Designing a nanobody against acylphosphatase

This site on acylphosphatase asks a binder to satisfy several kinds of chemistry at once. Tryptophan rings offer broad, greasy faces, nearby arginines carry positive charge, and glycine-containing loops expose backbone groups that need hydrogen-bond partners once water is displaced. All structures and binding verdicts here come from computed predictions of the interface, not from measurements.

The target sequence is: MVCHYLVKGRVQGVGFRWFVHREASAIGLHGWVRNTDDGEVEVVAAGEAEDLAELKEALRKGSRGSRVDAVVEHELVESEGEGLGPFQIEGAW

The starting nanobody is: EVQLVESGGGLVQAGGSLRLFCAASGFTDRLDLMAWLRQAPGKRREWVAMIYYDGFPSYADSVKDRFTISRDNAKNTVSLQMNSLKPEDTAIYFCAALLLNPDDLDIEEKHWGQGTQVTVSS

This is the structural model for those sequences.
Amino acid sequence: MVCHYLVKGRVQGVGFRWFVHREASAIGLHGWVRNTDDGEVEVVAAGEAEDLAELKEALRKGSRGSRVDAVVEHELVESEGEGLGPFQIEGAW
Amino acid sequence: EVQLVESGGGLVQAGGSLRLFCAASGFTDRLDLMAWLRQAPGKRREWVAMIYYDGFPSYADSVKDRFTISRDNAKNTVSLQMNSLKPEDTAIYFCAALLLNPDDLDIEEKHWGQGTQVTVSS
Repeated sequence: MVCHYLVKGRVQGVGFRWFVHREASAIGLHGWVRNTDDGEVEVVAAGEAEDLAELKEALRKGSRGSRVDAVVEHELVESEGEGLGPFQIEGAW
Repeated sequence: EVQLVESGGGLVQAGGSLRLFCAASGFTDRLDLMAWLRQAPGKRREWVAMIYYDGFPSYADSVKDRFTISRDNAKNTVSLQMNSLKPEDTAIYFCAALLLNPDDLDIEEKHWGQGTQVTVSS
């Protein structure tokens, strides 16, 4: 199962991408996280439905310094999950 | 201010091993994440390995199973054990750290060392 998430709120520059990377990696999900130009965080994750539900709960909670206003979820077609490796973080450094 | 000092670089033959060290000082809170990055001649700087405060590590695919990152929170050091080295591992290796500044709503602060040269000869 592959899902796309758009996280809205005060979520950039406050450790949110590292929080997501840590949570998704610990769950065992494949995919990636990045900052968008609109001040949001974009996540694509592939894994079991129960594991993706766990990630979504973590996204709604957010990192200590963040404020999550919304998590917009969209299921992707399975082919869009092909080639996704262990969970990655874009622009980390 | 946070300072990071790398050591342990040098010249090694392909198939060899090397251990890098980085000492952190000058911070008033914990370092949430420590990392090693590298920059080969003519290439962009790339992350190599990172390790969270609780010891959870993450690695780039190119070094997985050959490199091991570890940290000592009591000494505020991070190390990178590099095994089975290849000529393509030749680069300047940089220590990096992330601090979430609690005085600024956990604004991310990134800090960099000066780098240490690793040269792997064939």

Numbering runs sequentially along each chain, without an antibody scheme. Each design is built on and compared with the parent sequence, the best so far.

The first design, F56Q in CDR2, is probably a worse binder. The phenylalanine lies against R22, S25 and A26 of a target helix, and the variant cannot be placed reliably. A polar amide presumably covers that surface less well than a ring.

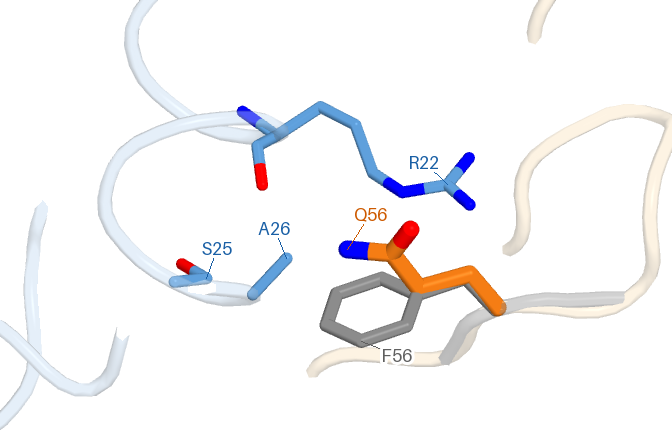
F56Q overlaid on the parent's pose, with the old side chain gray, the new one orange, and target R22, S25 and A26 blue. Only one of the repeated predictions is pictured each time, with dashes for its possible hydrogen bonds; the text follows the consensus of the predictions, so the two can differ.

The predicted binding call for Y52A is a loss. This CDR2 tyrosine rests against target W18, H21 and R22, hydrogen bonding to H21 and the W18 backbone. Alanine has neither ring nor hydroxyl, and no dependable pose emerges.

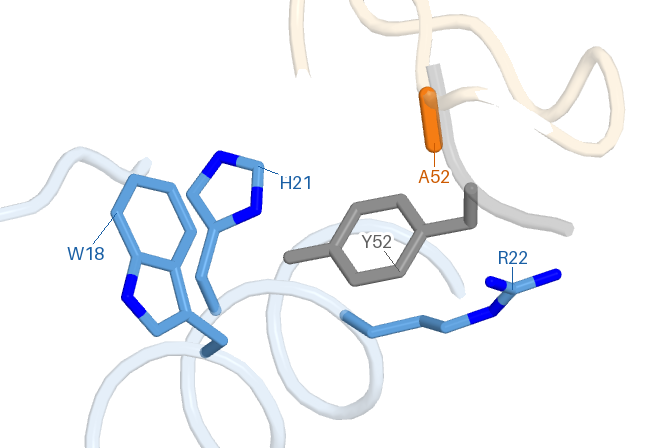
Y52A beside target W18, H21 and R22.

If P102D, I107K and K110H are made together in CDR3, the nanobody is predicted to bind worse. Its P102 has no lasting contact, I107 grazes target G13 and V14, and K110 meets target W18 and the A92 backbone, close to the like-charged R17. The variant's placement is uncertain, and no single mutation can be blamed.

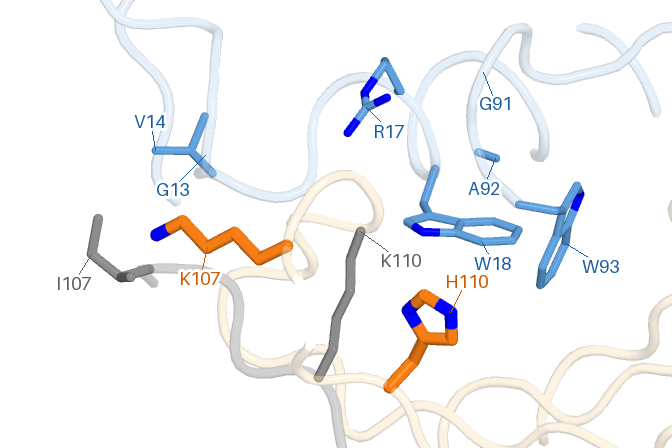
K110H and I107K near target G13, V14, R17, W18 and A92.

L98N in CDR3 is expected to lower affinity sharply. The leucine touches both target tryptophans, W18 and W93, and the variant has no convincing pose. Asparagine is probably too polar to sit comfortably against these rings.

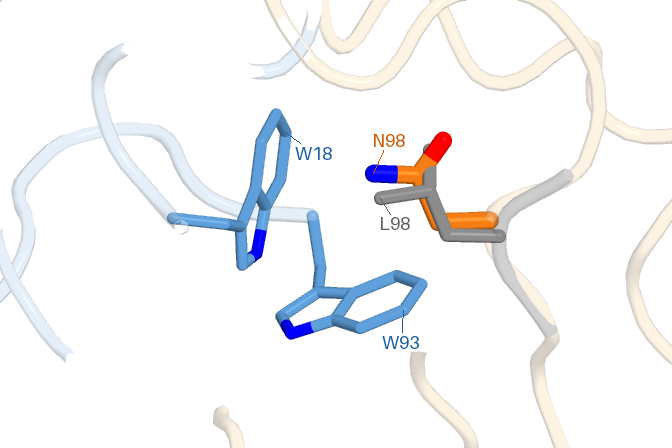
L98N overlaid on the parent's pose, with target W18 and W93.

The design with A35L, L105N and D106L is predicted to bind about as well as the parent sequence, which stays. In CDR1, L35 still meets target W93, while N105 in CDR3 remains peripheral. Binder L106 keeps contact with target R64 and G65 but gives up aspartate's salt bridge and hydrogen bond. Those bonds may be dispensable, or the other changes may compensate.

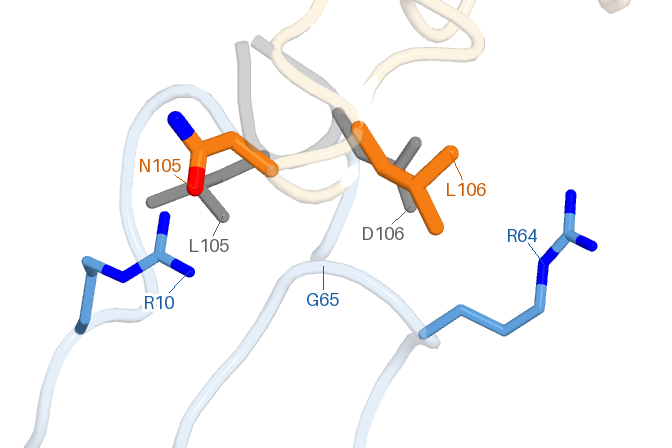
D106L and L105N near target R10, R64 and G65.

The modelled affinity conferred by A35I trails that of the parent sequence badly. The alanine sits against target W93, and the variant finds no trustworthy pose. Since leucine was tolerated here, albeit with other mutations, isoleucine's branching near the backbone is a likelier culprit than size alone.

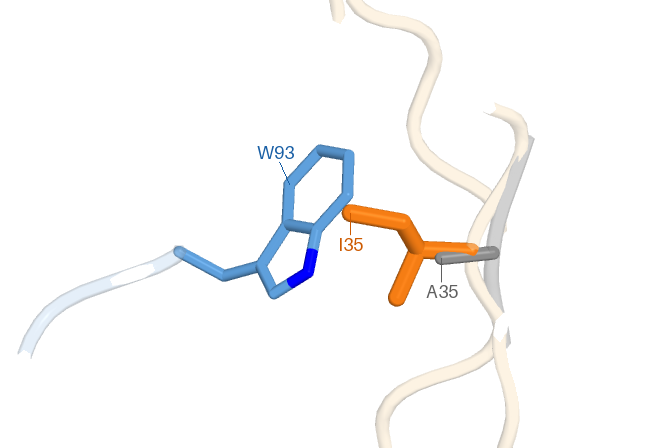
A35I overlaid on the parent's pose, with target W93.

I107T in CDR3 is predicted to make a better binder, and it enters the parent sequence. Isoleucine brushes target G13 and V14, and threonine just as lightly brushes R10 and G13. A smaller, more polar residue may suit this edge, but the contacts do not explain the gain.

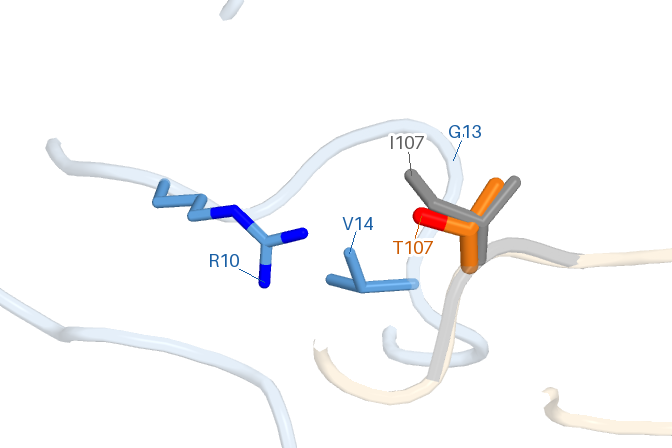
I107T near target R10, G13 and V14.

For A35I, D54Y and F56Q together, the computed call is a large loss. The design cannot be placed reliably, and it replaces the CDR2 aspartate that forms a salt bridge with target R22. Both A35I and F56Q were unfavorable alone, so this says little about D54Y.

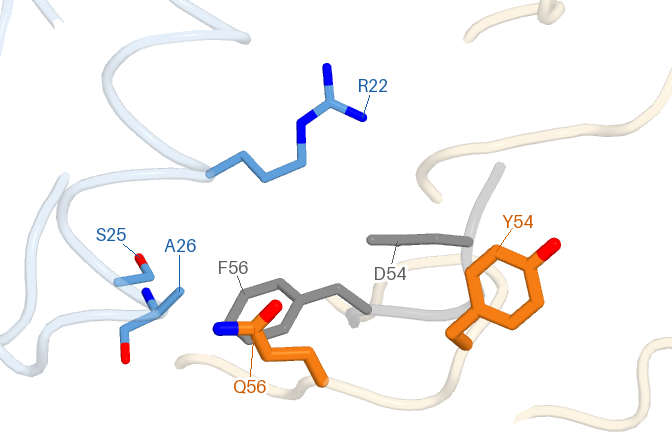
F56Q and D54Y beside target R22, S25 and A26.

If L100V is made in CDR3, the nanobody is expected to bind far worse. Leucine lies against target G15, whereas valine only skims V14, G15 and R64. The shorter side chain probably cannot reach the loop properly, and a new hydrogen bond from binder Y52 to the target's R22 backbone does not compensate.

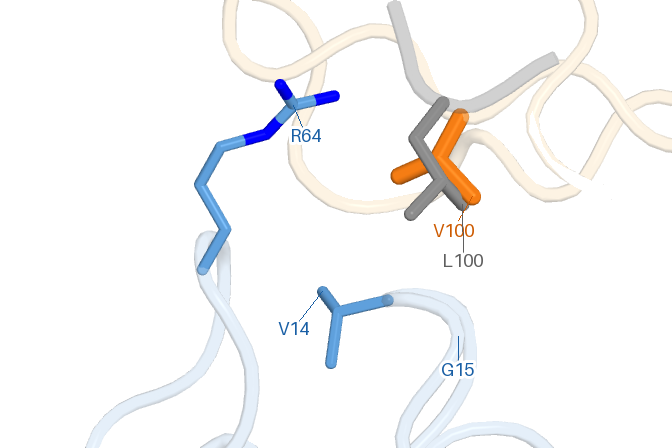
L100V near target V14, G15 and R64.

L33V in CDR1 is expected to raise affinity, and it is carried forward with I107T. Both side chains contact target W18 and W93. Valine may fit the rings more comfortably, though the unchanged contacts leave the reason open.

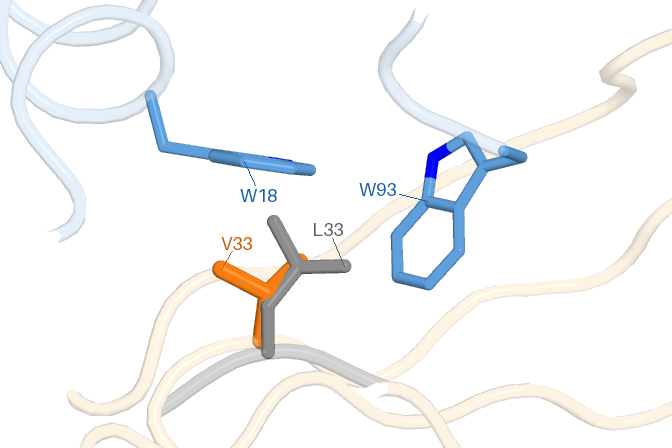
L33V against target W18 and W93.

The L105G variant is modelled as roughly as good a binder as the parent sequence, and is not kept. The leucine now leans on target R10. Glycine loses that contact but retains the backbone hydrogen bond to R10, suggesting that the side chain contributes little.

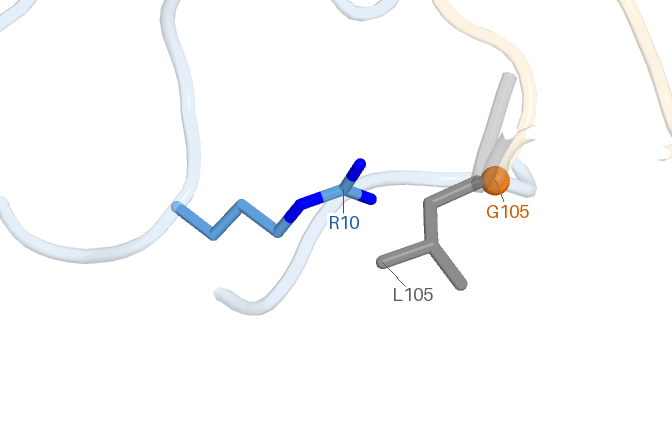
L105G beside target R10.

The affinity predicted with A96I, L100D and D104L, all in CDR3, falls far below that of the parent sequence. Binder I96 still meets target W93, but D100 loses target G15 and L104 loses a faint contact with target R10. The pose shifts, breaking the bonds from binder D106 to target R64 and G65. The result fits a need for leucine at 100, though any of these mutations could contribute.

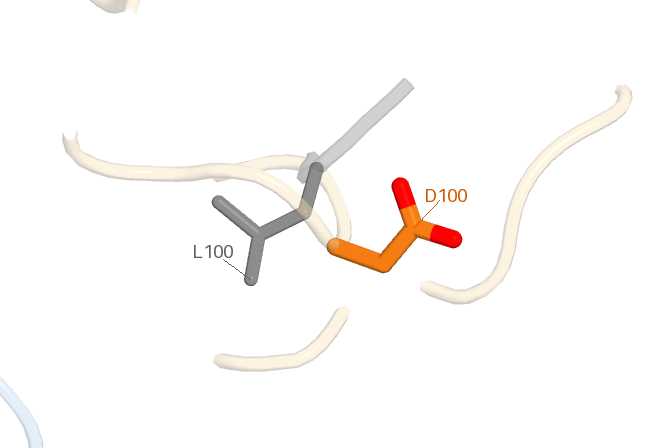
L100D, with the parent overlaid on the new pose and no target residue near enough to draw.

D29G in CDR1 is probably neutral for predicted binding, and the parent sequence stands. Aspartate only grazes target R64 and glycine makes no persistent contact, so little seems to be at stake.

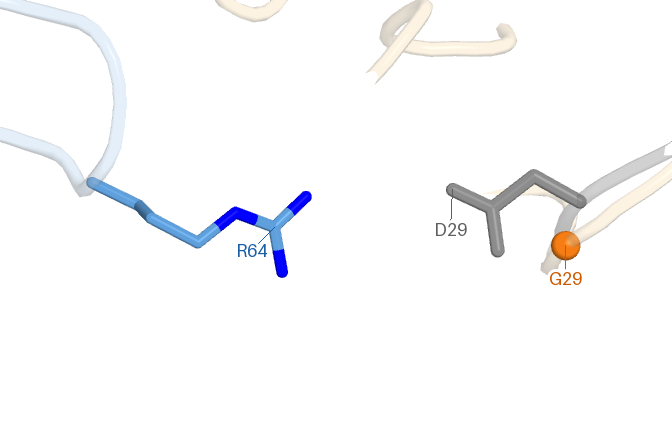
D29G near target R64.

The predicted call for L105G, T107R and K110Y together is a gain, and all three join the parent sequence. Binder G105 loses its hold on target R10, and R107 only brushes target G13. At 110, tyrosine gives up lysine's hydrogen bonds to the target's G91 and A92 backbone, but hydrogen bonds to W18 and contacts both W18 and W93. It also removes a positive charge from beside target R17. That makes K110Y a plausible contributor, especially as L105G alone was neutral, but no design separates it from T107R.

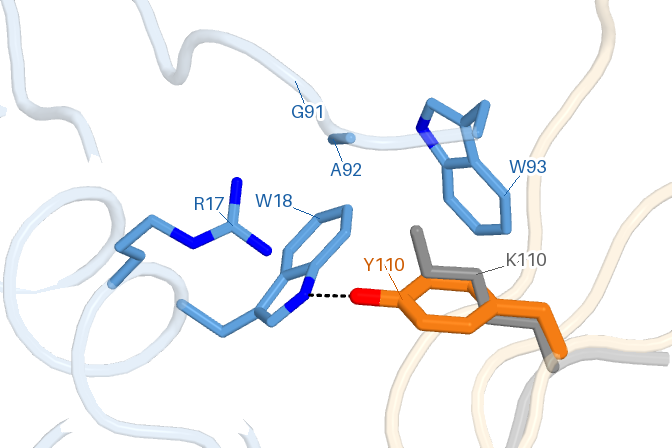
K110Y among target R17, W18, G91, A92 and W93.

With D54I, the nanobody is predicted to bind worse. The salt bridge to target R22 dwindles to a glancing contact, and binder F56 also loses touch with that arginine. The carboxylate may both balance the charge and hold the arginine against the ring.

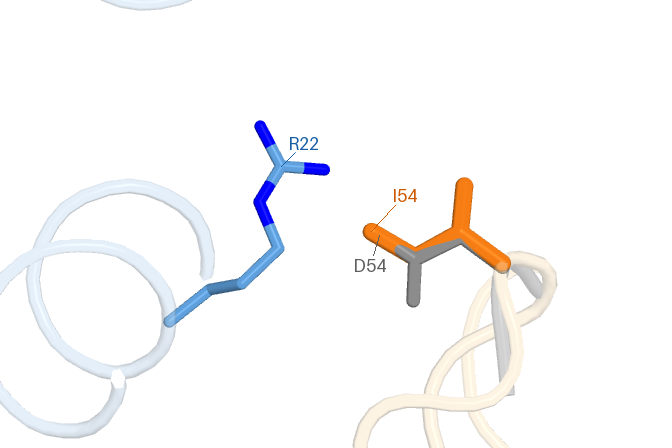
D54I beside target R22.

Combining V33L, Y52P and D54Q is expected to lower affinity greatly. The restored L33 still meets both target tryptophans, but neither P52 nor Q54 keeps a stable contact. The nanobody shifts, and its F56 leaves target R22 and S25. The likely cause is a weakened CDR2 grip on the helix, although the reversal at 33 may add to it.

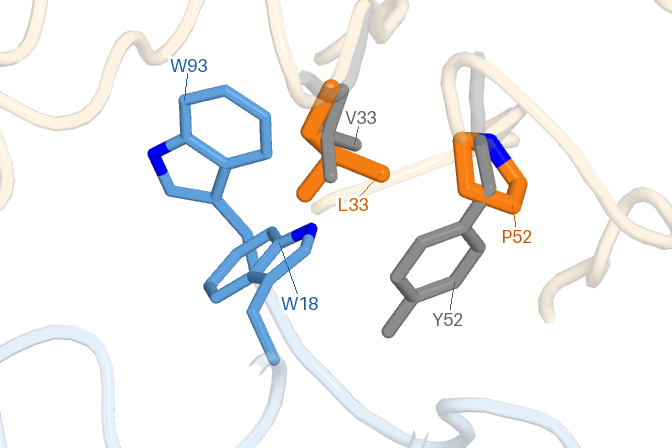
V33L and Y52P, with the parent overlaid on the new pose and target W18 and W93 drawn.

The design with G105P, E108Y and Y110A is modelled as a far worse binder than the parent sequence. Binder E108 hydrogen bonds along the backbone of target G13, V14 and G15 and forms a salt bridge with R17. In the shifted pose, Y108 bonds instead to the target's A92 backbone, P105 meets target G15, and A110 has no lasting contact. Losing the glutamate's network and the ring at 110 could each be costly, but their shares are unresolved.

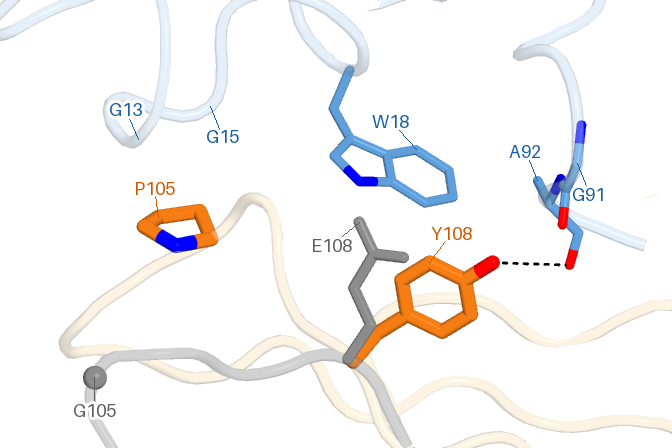
E108Y and G105P, with the parent overlaid on the new pose, near target G13, G15, W18, G91 and A92.

The computed affinity conferred by F56K trails that of the parent sequence. Lysine keeps contact with target S25 but loses R22 and A26. Repulsion from the arginine is possible, but neutral glutamine also fared worse, so the missing ring is the simpler explanation.

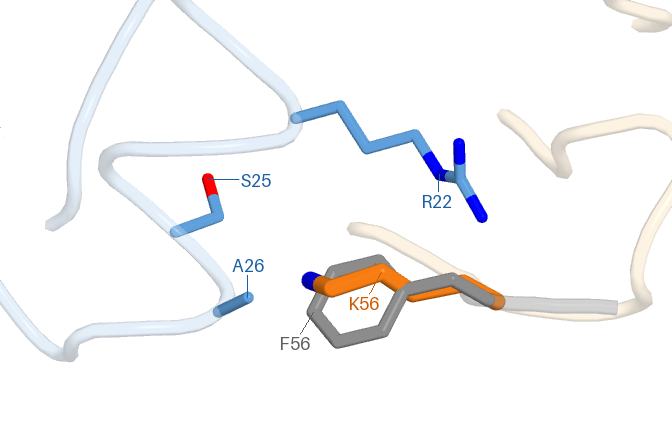
F56K beside target R22, S25 and A26.

The best design carries L33V, L105G, I107R (by way of threonine) and K110Y. It is predicted to bind far better than the starting nanobody, with a confidently modelled interface.

Its sequence is: EVQLVESGGGLVQAGGSLRLFCAASGFTDRLDVMAWLRQAPGKRREWVAMIYYDGFPSYADSVKDRFTISRDNAKNTVSLQMNSLKPEDTAIYFCAALLLNPDDGDREEYHWGQGTQVTVSS

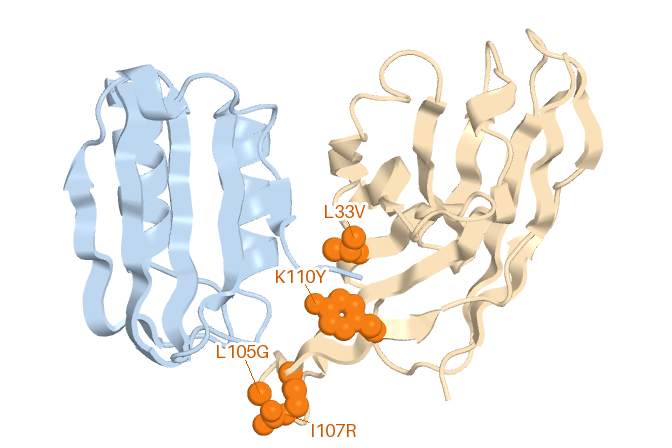
The final complex, with the target pale blue, the nanobody pale orange and side chains that differ from the start as orange spheres.

The predictions favor a nonpolar cradle for the target's W18 and W93, built from binder V33, A35, L37, M50, A96, L98, Y110 and W112. Valine is preferred to leucine at 33, while support for tyrosine at 110 comes only from combined mutations. Along the target helix, they favor tyrosine at binder position 52, an aromatic ring at 56 and an acid at 54 facing target R22. At the target's G13 to G15 loop, they favor leucine's reach at binder position 100 and, less directly, glutamate at 108, which also pairs with target R17.

Binder positions 29 and 105 tolerate glycine, and 107 can take polar side chains. The predictions argue against replacing L98 or F56 with polar residues, stripping the ring from 52 or the charge from 54, and putting side chains that branch near the backbone at 35 or 100.